The target is Peptidase P60 from Bacillales.

Target sequence: MKKQLMIAFVCLLSMVFFTTKSQAASTYNPYSKKKQVTVIAKKYTGVPYRFGGTSTKGFDCSGYVGYVYNKVGKKLPRTASSMYTVSSIVKKPVPGDLVFFKNTYKKGISHVGIFMGNNSFISATSSKGVALVSLSNSYWKPKFAGSGSVIK

Starting nanobody sequence: QVQLVESGGGLVQPGGSLRLSCAASGFPLGYYMVGWYRQAPGKQRELVARFYSAGSPDYADSVKGRFTISGDNAKNTVYLQMNSLKPEDTAVYYCNAELPPDGFNPEVRSYWGQGTQVTVSS

Predicted starting complex, target first:
């Protein structure tokens, strides 16, 4: 009882203090997880573009999205087109949802970003690295191919 | 100074093989989308093969199953292995390295080599 209580008391204090912060962050809620995605996504603004890149040394578009979602415990397929295939398509995305573009450097689904609200998305861009972009941008608007959720 | 240099072209009989190389200097080729293009006399330049991020390479229908694009990041080089060559493969072959458009700079930053001649004749 005394040793078990001492261990439980120490773990309980750590768990109580950590649980009050962690429970708010670790409780499964799709909207809370999508909000975490947007917070994490912003941290990597300015990371340079790298073809085939999947790390903070440089990202391509799907490497960036995959990296961000991995931080919230969701493993995504490697390519923009396969992310599109596994997404539940939505008409009105919420922040954290994916946005897809077609016919950029290749035919078909060829670019992916994270919707950030306010008609904007964040993605790994070739000239600015990870950057916030308007969905009304003259290059991206005509290439928009839909939005999708990868969190149920 | 930034350069792309192709090599490995030449004269070959039908059914033969050649391996083209594209070596980059002054920049890391692995940051770019790299492709091979060809231009036969009197024709427009056409895509032959291109690397896509994390995916299978894309090939022109006329070369599928015969040509293979590959890369060696340690040598900063991309290759085109050309097997079962046909007279209609005769062309100048160009290497291209480009960044995708992104809405901030509509001019795609791209580099071209000077080309290497491939001639397939009996």
């Amino acid at each position: 009882m005394k040793k078990q209580l001492m261990i439980a008391f120490v773990c309980l204090l750590s768990m109580v203090f950590f649980t009050t912060k962690s429970q708010a962050a670790s409780t499964y809620n799709p909207y809370s997880k999508k909000k975490q995605v947007t917070v994490i996504a912003k941290k990597y603004t300015g990371v340079p573009y790298r073809f085939g890149g999947t790390s903070t040394k440089g990202f391509d578009c799907s490497g960036y999205v995959g990296y961000v979602y991995n931080k919230v415990g969701k493993k995504l397929p490697r390519t923009a087109s396969s992310m599109y295939t596994v997404s539940s398509i939505v008409k009105k995305p919420v922040p954290g949802d994916l946005v897809f573009f077609k016919n950029t450097y290749k035919k078909g689904i060829s670019h992916v970003g994270i919707f950030m609200g306010n008609n904007s998305f964040i993605s790994a861009t070739s000239s600015k690295g990870v950057a916030l972009v308007s969905l009304s941008n003259s290059y991206w608007k005509p290439k928009f191919a839909g939005s999708g959720s990868v969190i149920k | 100074q930034v350069q792309l240099v192709e090599s490995g072209g030449g004269l070959v009989q039908p059914g033969g093989s050649l391996r083209l190389s594209c070596a980059a200097s002054g920049f890391p080729l692995g940051y770019y989308m790299v492709g091979w293009y060809r231009q036969a006399p009197g024709k427009q330049r056409e895509l032959v093969a291109r690397f896509y991020s994390a995916g299978s390479p894309d090939y022109a229908d006329s070369v599928k199953g015969r040509f293979t694009i590959s890369g060696d990041n340690a040598k900063n080089t991309v290759y085109l292995q050309m097997n079962s060559l046909k007279p209609e493969d005769t062309a100048v072959y160009y290497c291209n390295a480009e960044l995708p458009p992104d809405g901030f700079n509509p001019e795609v930053r791209s580099y071209w080599g000077q080309g290497t001649q491939v001639t397939v004749s009996s």

The structures and binding effects described here are computed rather than measured, and could be mistaken.

Does Y32S, in CDR1 (numbering sequentially along each chain), strengthen the nanobody's binding to the target?

Prediction: No, binding gets weaker. The binder's Tyr32 only grazes target Phe51, yet with serine there the model finds no reliable pose. The ring may matter more for supporting its own loop than for touching the target. The starting design remains the parent, the best design so far.

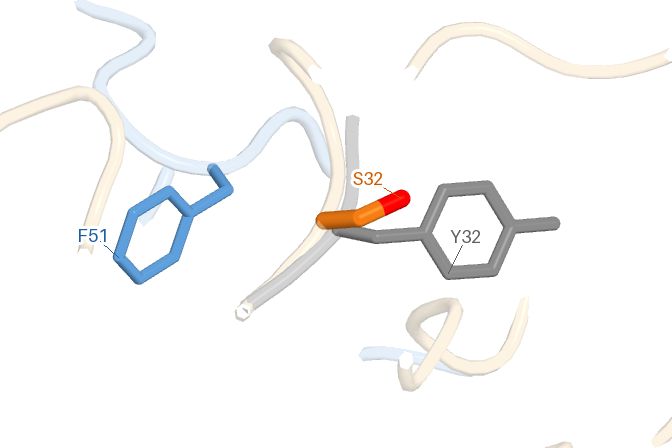
Y32S near target Phe51, with the variant laid onto the parent's pose, the old side chain gray, the new one orange and the target blue. Each close-up shows one of several predicted models, with close polar atoms joined by dashes; only those that persist from model to model count as bonds in the text.

Is the G103A variant a poorer binder than the parent?

Prediction: No, an equivalent binder, so the parent stays. In CDR3, Gly103 hydrogen bonds through its backbone to target Asn137, whereas alanine rests against that residue. Binder Pro100 also loses contact with target Tyr105, and binder Asp102 its backbone hydrogen bond to target Trp140. The new packing may offset these losses.

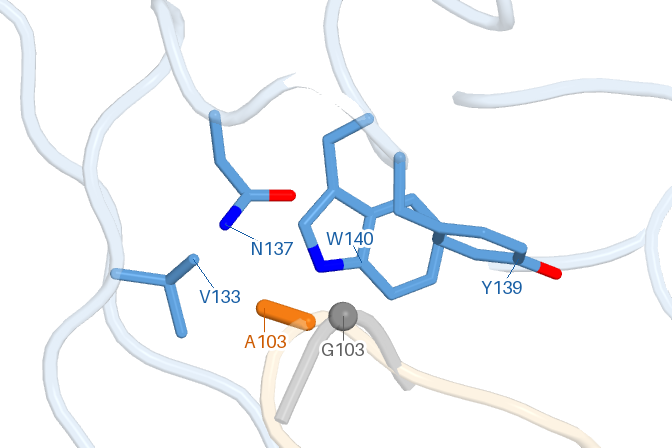
G103A with target Val133, Asn137, Tyr139 and Trp140.

Would the Y32F variant bind more weakly than the parent, or more strongly?

Prediction: More strongly, most likely. Without the hydroxyl, the ring still just brushes target Phe51, but the binder's own Phe51, in CDR2, now packs against that same residue. Taken with the serine result, this suggests that position 32 suits a hydrophobic ring that helps arrange its neighbors. Y32F is carried forward.

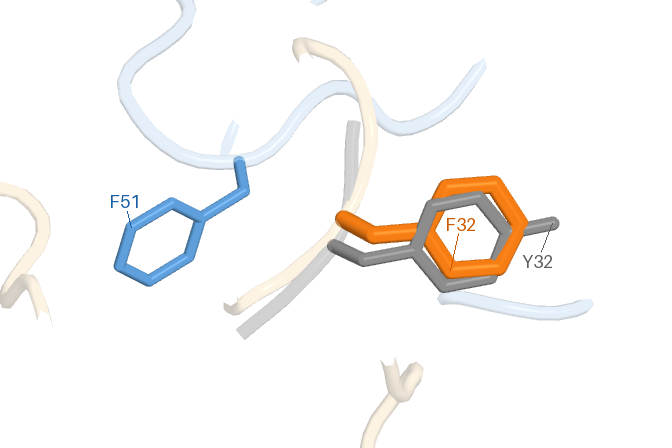
Y32F beside target Phe51.

Does M33L/Y52M/L99G strengthen binding?

Prediction: No, binding gets much weaker, and the variant is dropped. In the parent, Met33 of CDR1 lies against target Phe51 and Tyr105, Tyr52 of CDR2 against target Tyr105 and Lys106, and Leu99 of CDR3 against target Tyr49. The variant cannot be placed with confidence. Disturbed packing around the target's aromatic rings is a plausible cause, though no one mutation can be blamed.

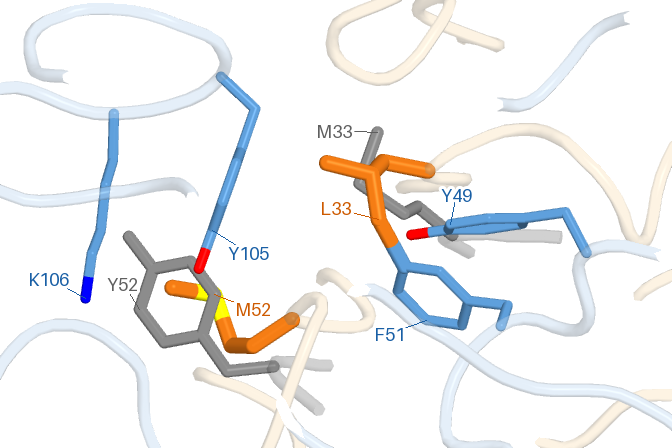
M33L/Y52M with target Tyr49, Phe51, Tyr105 and Lys106.

Is the Y52R variant a poorer binder than the parent?

Prediction: No, it is a far better binder and becomes the new parent. Arginine gives up the tyrosine's packing against target Tyr105 and Lys106 and only skims target Phe51. The binder's Phe51 also eases away from that ring. These contacts do not explain the gain.

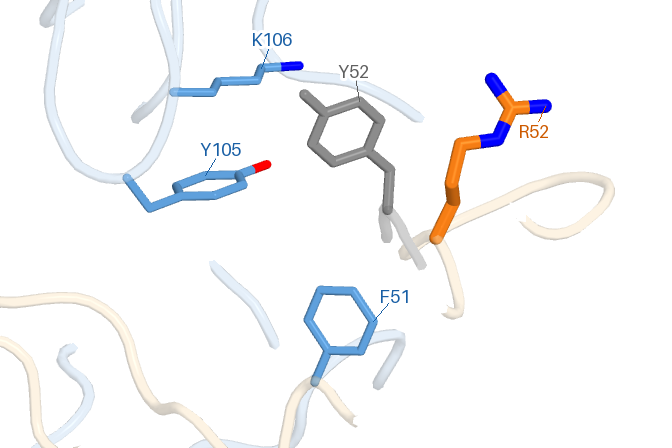
Y52R with target Phe51, Tyr105 and Lys106.

Would the F104Y variant bind more weakly than the parent, or more strongly?

Prediction: Probably neither; they are roughly equal. Phe104 in CDR3 sits on the target's strand residues Thr125, Lys128, Ala131 and Val133. Tyrosine keeps the first two and trades the nonpolar pair for target Ser127, perhaps because its hydroxyl prefers more polar surroundings. The parent keeps phenylalanine.

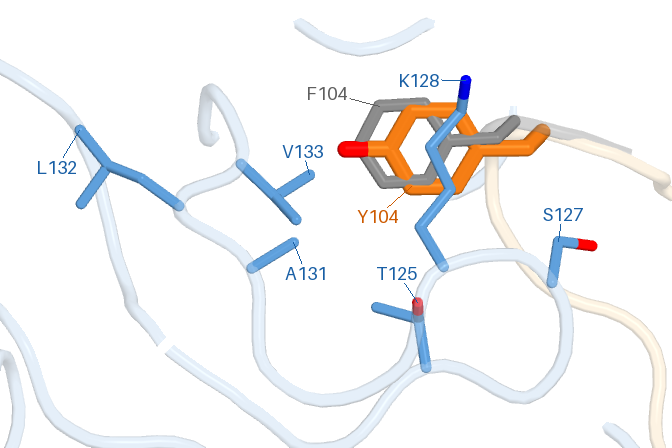
F104Y with target Thr125, Ser127, Lys128, Ala131, Leu132 and Val133.

Does Y31W/S53H/P100H tighten the nanobody's hold on the target?

Prediction: No, binding gets far weaker, and the parent stands. Tyr31 in CDR1 packs against target Arg50 and hydrogen bonds to the backbones of target Phe51 and Lys57. Tryptophan instead bonds to the backbone of target Tyr49. In CDR2, His53 keeps serine's contact with target Phe51 and adds target Asp60, Arg78 and Tyr105. In CDR3, His100 loses proline's packing against target Tyr49 and Ser126, while binder Leu99 shifts from the former to the latter. The new contacts apparently cannot make up for those displaced, although the three effects cannot be separated.

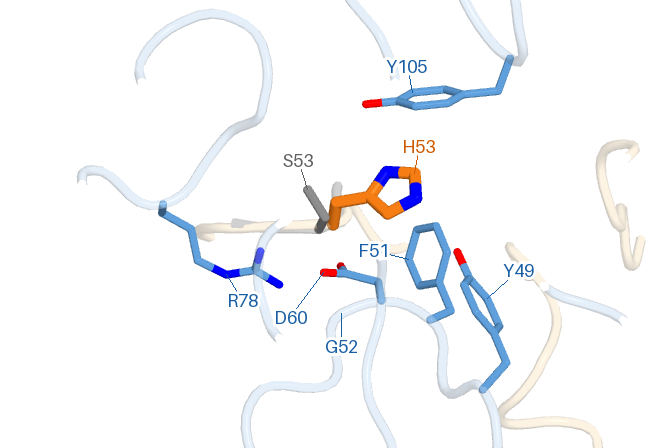
S53H with target Tyr49, Phe51, Gly52, Asp60, Arg78 and Tyr105.

Is the Y31F/R52F/S53R variant a poorer binder than the parent?

Prediction: Yes, a much poorer binder, and it is set aside. Binder Phe31 retains the contacts with target Arg50 and Phe51 but, lacking a hydroxyl, loses the hydrogen bond to target Lys57. Binder Phe52 touches the target only lightly, as arginine does, and Arg53 replaces serine's packing with glancing contacts to target Phe51 and Gly52. Binder Pro100 also leaves target Tyr105. Removing the binder's Arg52 or crowding position 53 could each contribute.

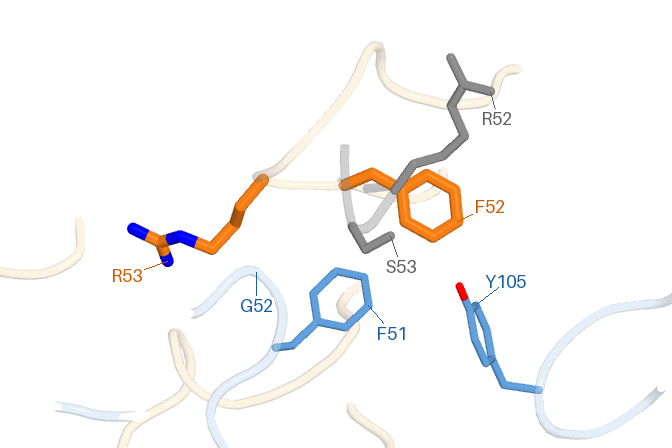
R52F/S53R with target Phe51, Gly52 and Tyr105, the parent laid onto the variant's pose.

Would the F51L variant bind more weakly than the parent, or more strongly?

Prediction: Much more weakly, most likely. Phenylalanine and leucine at this CDR2 position both make only slight contact with target Phe51, so the contacts do not account for the loss. The binder's ring may brace its loops in a way that the smaller, branched leucine cannot. Phenylalanine stays.

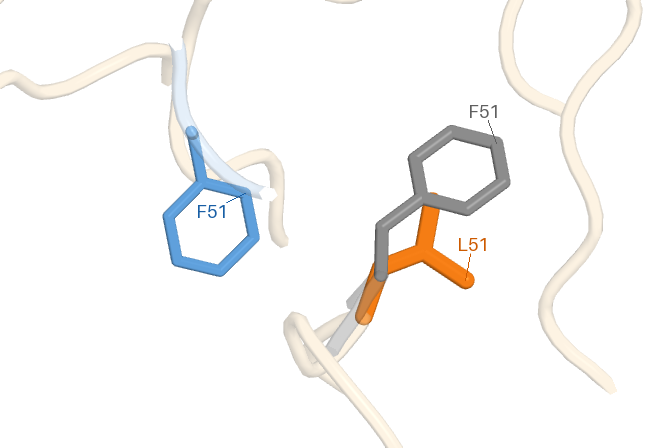
The binder's F51L beside target Phe51.

Does M33R/S53A/N105Y strengthen binding?

Prediction: Yes, it strengthens binding, and all three mutations are carried forward. Binder Arg33 keeps methionine's contact with target Phe51 and also reaches target Tyr105. Binder Ala53 sits against target Phe51 as serine does, and position 105 in CDR3 grazes target Ser127 both before and after. Arginine's flat, charged tip generally pairs well with aromatic rings, and alanine offers a small nonpolar surface, but no variant isolates either contribution.

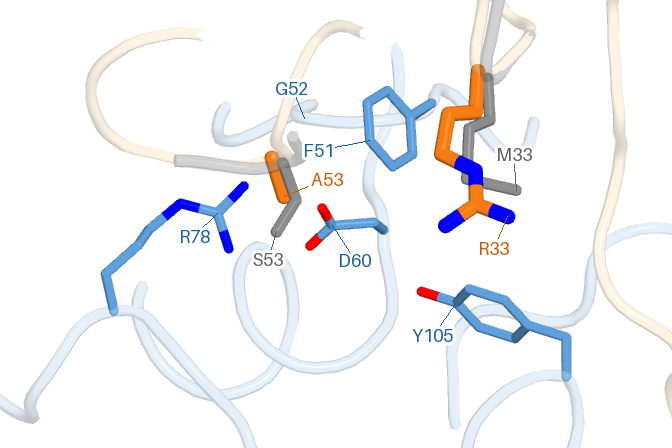
M33R/S53A with target Phe51, Gly52, Asp60, Arg78 and Tyr105.

Is the E98Q variant a poorer binder than the parent?

Prediction: No, an equivalent binder. Neither glutamate nor glutamine at this CDR3 position makes lasting contact with the target, so the negative charge seems to matter little. The mutation is not kept.

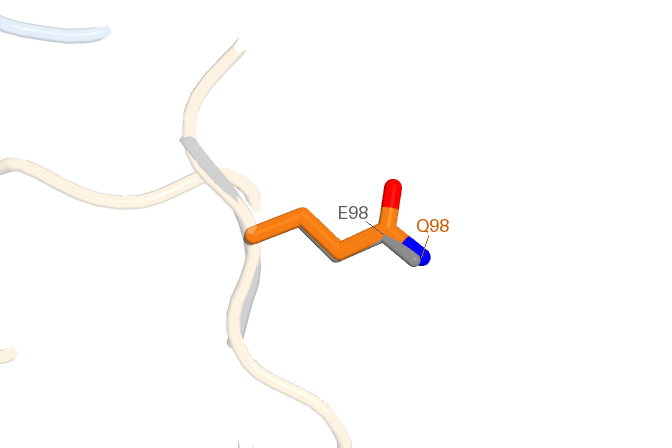
E98Q, with no target residue close enough to draw.

Would the Y31R/P100F/R109S variant bind more weakly than the parent, or more strongly?

Prediction: Far more weakly, most likely, so the parent is unchanged. Its Tyr31 packs against target Pro48 and Arg50 and pairs backbones with target Phe51. Its Pro100 nestles among target Tyr49, Tyr105 and Ser126, and its Arg109, also in CDR3, hydrogen bonds to target Ser126 and leans on Ser127. With all three replaced, no convincing pose emerges, perhaps because both loops lose their footing at once.

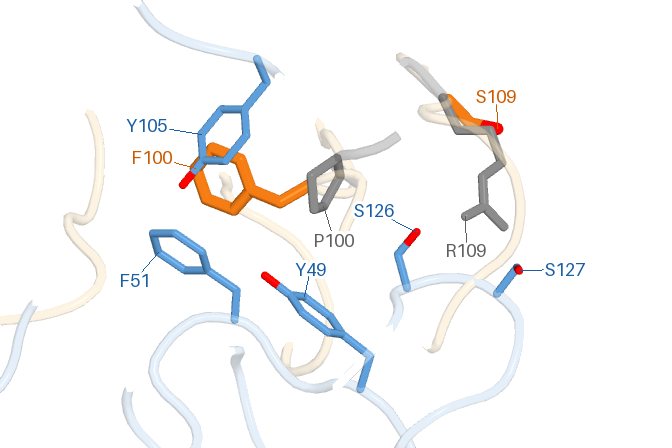
P100F/R109S with target Tyr49, Phe51, Tyr105, Ser126 and Ser127, the variant laid onto the parent's pose.

Does F104Y strengthen binding when made in the current parent?

Prediction: No, binding stays about the same. Tyrosine again exchanges target Ala131 and Val133 for Ser127, and this time binder Gly103 loses its backbone hydrogen bond to target Asn137. The site appears to accept either ring, and phenylalanine is retained.

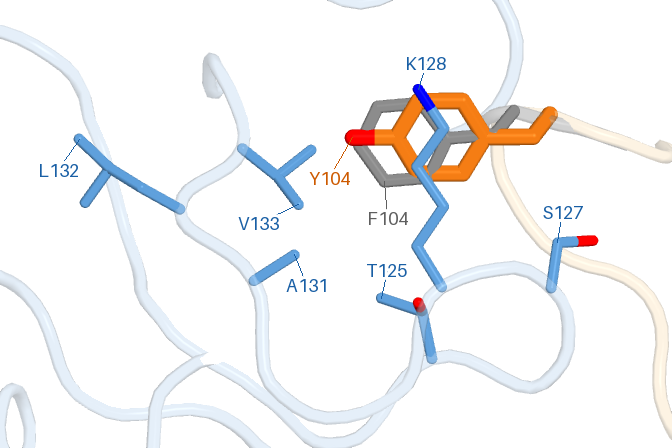
F104Y among target Thr125, Ser127, Lys128, Ala131, Leu132 and Val133.

Is the F32E/F104Y/Y105W variant a poorer binder than the parent?

Prediction: Yes, a far poorer binder, and it is discarded. The parent's Phe32 and Tyr105 only brush target Phe51 and Ser127, respectively, while its Phe104 covers the strand residues. The variant has no dependable pose. Since F104Y alone is tolerated and Y32S is not, replacing the ring at 32 with a charge is a likely culprit, though the tryptophan may contribute.

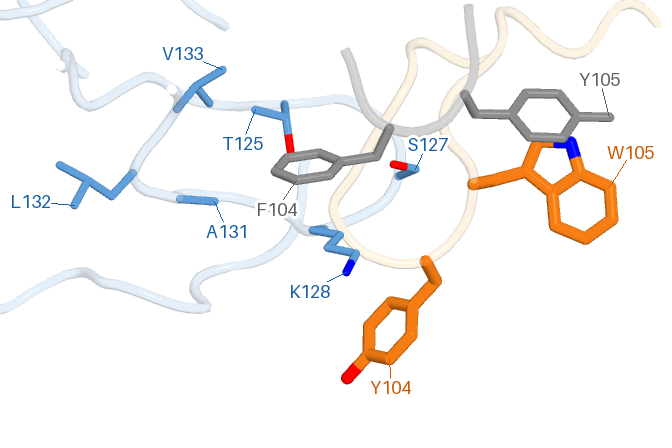
F104Y/Y105W with target Thr125, Ser127, Lys128, Ala131 and Val133, the variant laid onto the parent's pose.

Would the L29S/R52E/A54G variant bind more weakly than the parent, or more strongly?

Prediction: Much more weakly, most likely, and the parent stays. Its Leu29, in CDR1, has no persistent target contact, its Arg52 skims target Phe51, and its Ala54, in CDR2, rests on target Arg78. The variant's placement is uncertain. Reversing the charge at 52 could be costly, as could loosening the loops with serine and glycine.

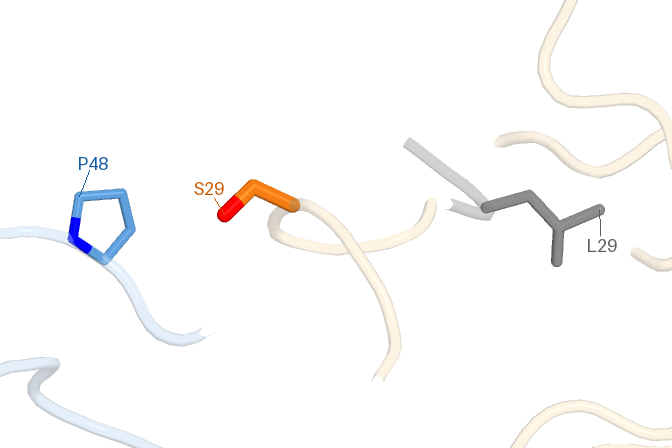
L29S near target Pro48, with the variant laid onto the parent's pose.

The best design overall carries Y32F/M33R/Y52R/S53A/N105Y. It is predicted to bind far better than the starting nanobody, with a confidently modelled interface.

Final sequence: QVQLVESGGGLVQPGGSLRLSCAASGFPLGYFRVGWYRQAPGKQRELVARFRAAGSPDYADSVKGRFTISGDNAKNTVYLQMNSLKPEDTAVYYCNAELPPDGFYPEVRSYWGQGTQVTVSS

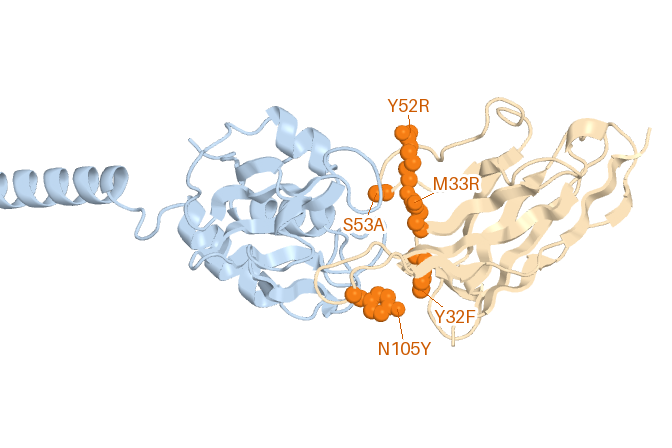
The whole final complex, with the target pale blue, the binder pale orange and the side chains that differ from the start as orange spheres.

The predictions favor a binder that covers the target's aromatic Tyr49, Phe51 and Tyr105, here with Arg33, a small residue at 53, and the nonpolar Leu99 and Pro100. Binder Tyr31 holds the loop around target Arg50, and binder Ala54 meets target Arg78. In CDR3, Asp102 and Arg109 supply hydrogen bonds around target Ser126, Pro101 and Pro106 lie against target Tyr139, and either phenylalanine or tyrosine at 104 packs against target Thr125 and Lys128. Many of these roles rest on modelled contacts or combined mutations rather than single changes.

The clearest preferences lie at binder positions that hardly touch the target: phenylalanine at 32 and 51, and arginine at 52. The predictions argue against removing those two rings and, less certainly, against replacing Arg52, putting bulk at 53, or changing Tyr31 and Pro100 together.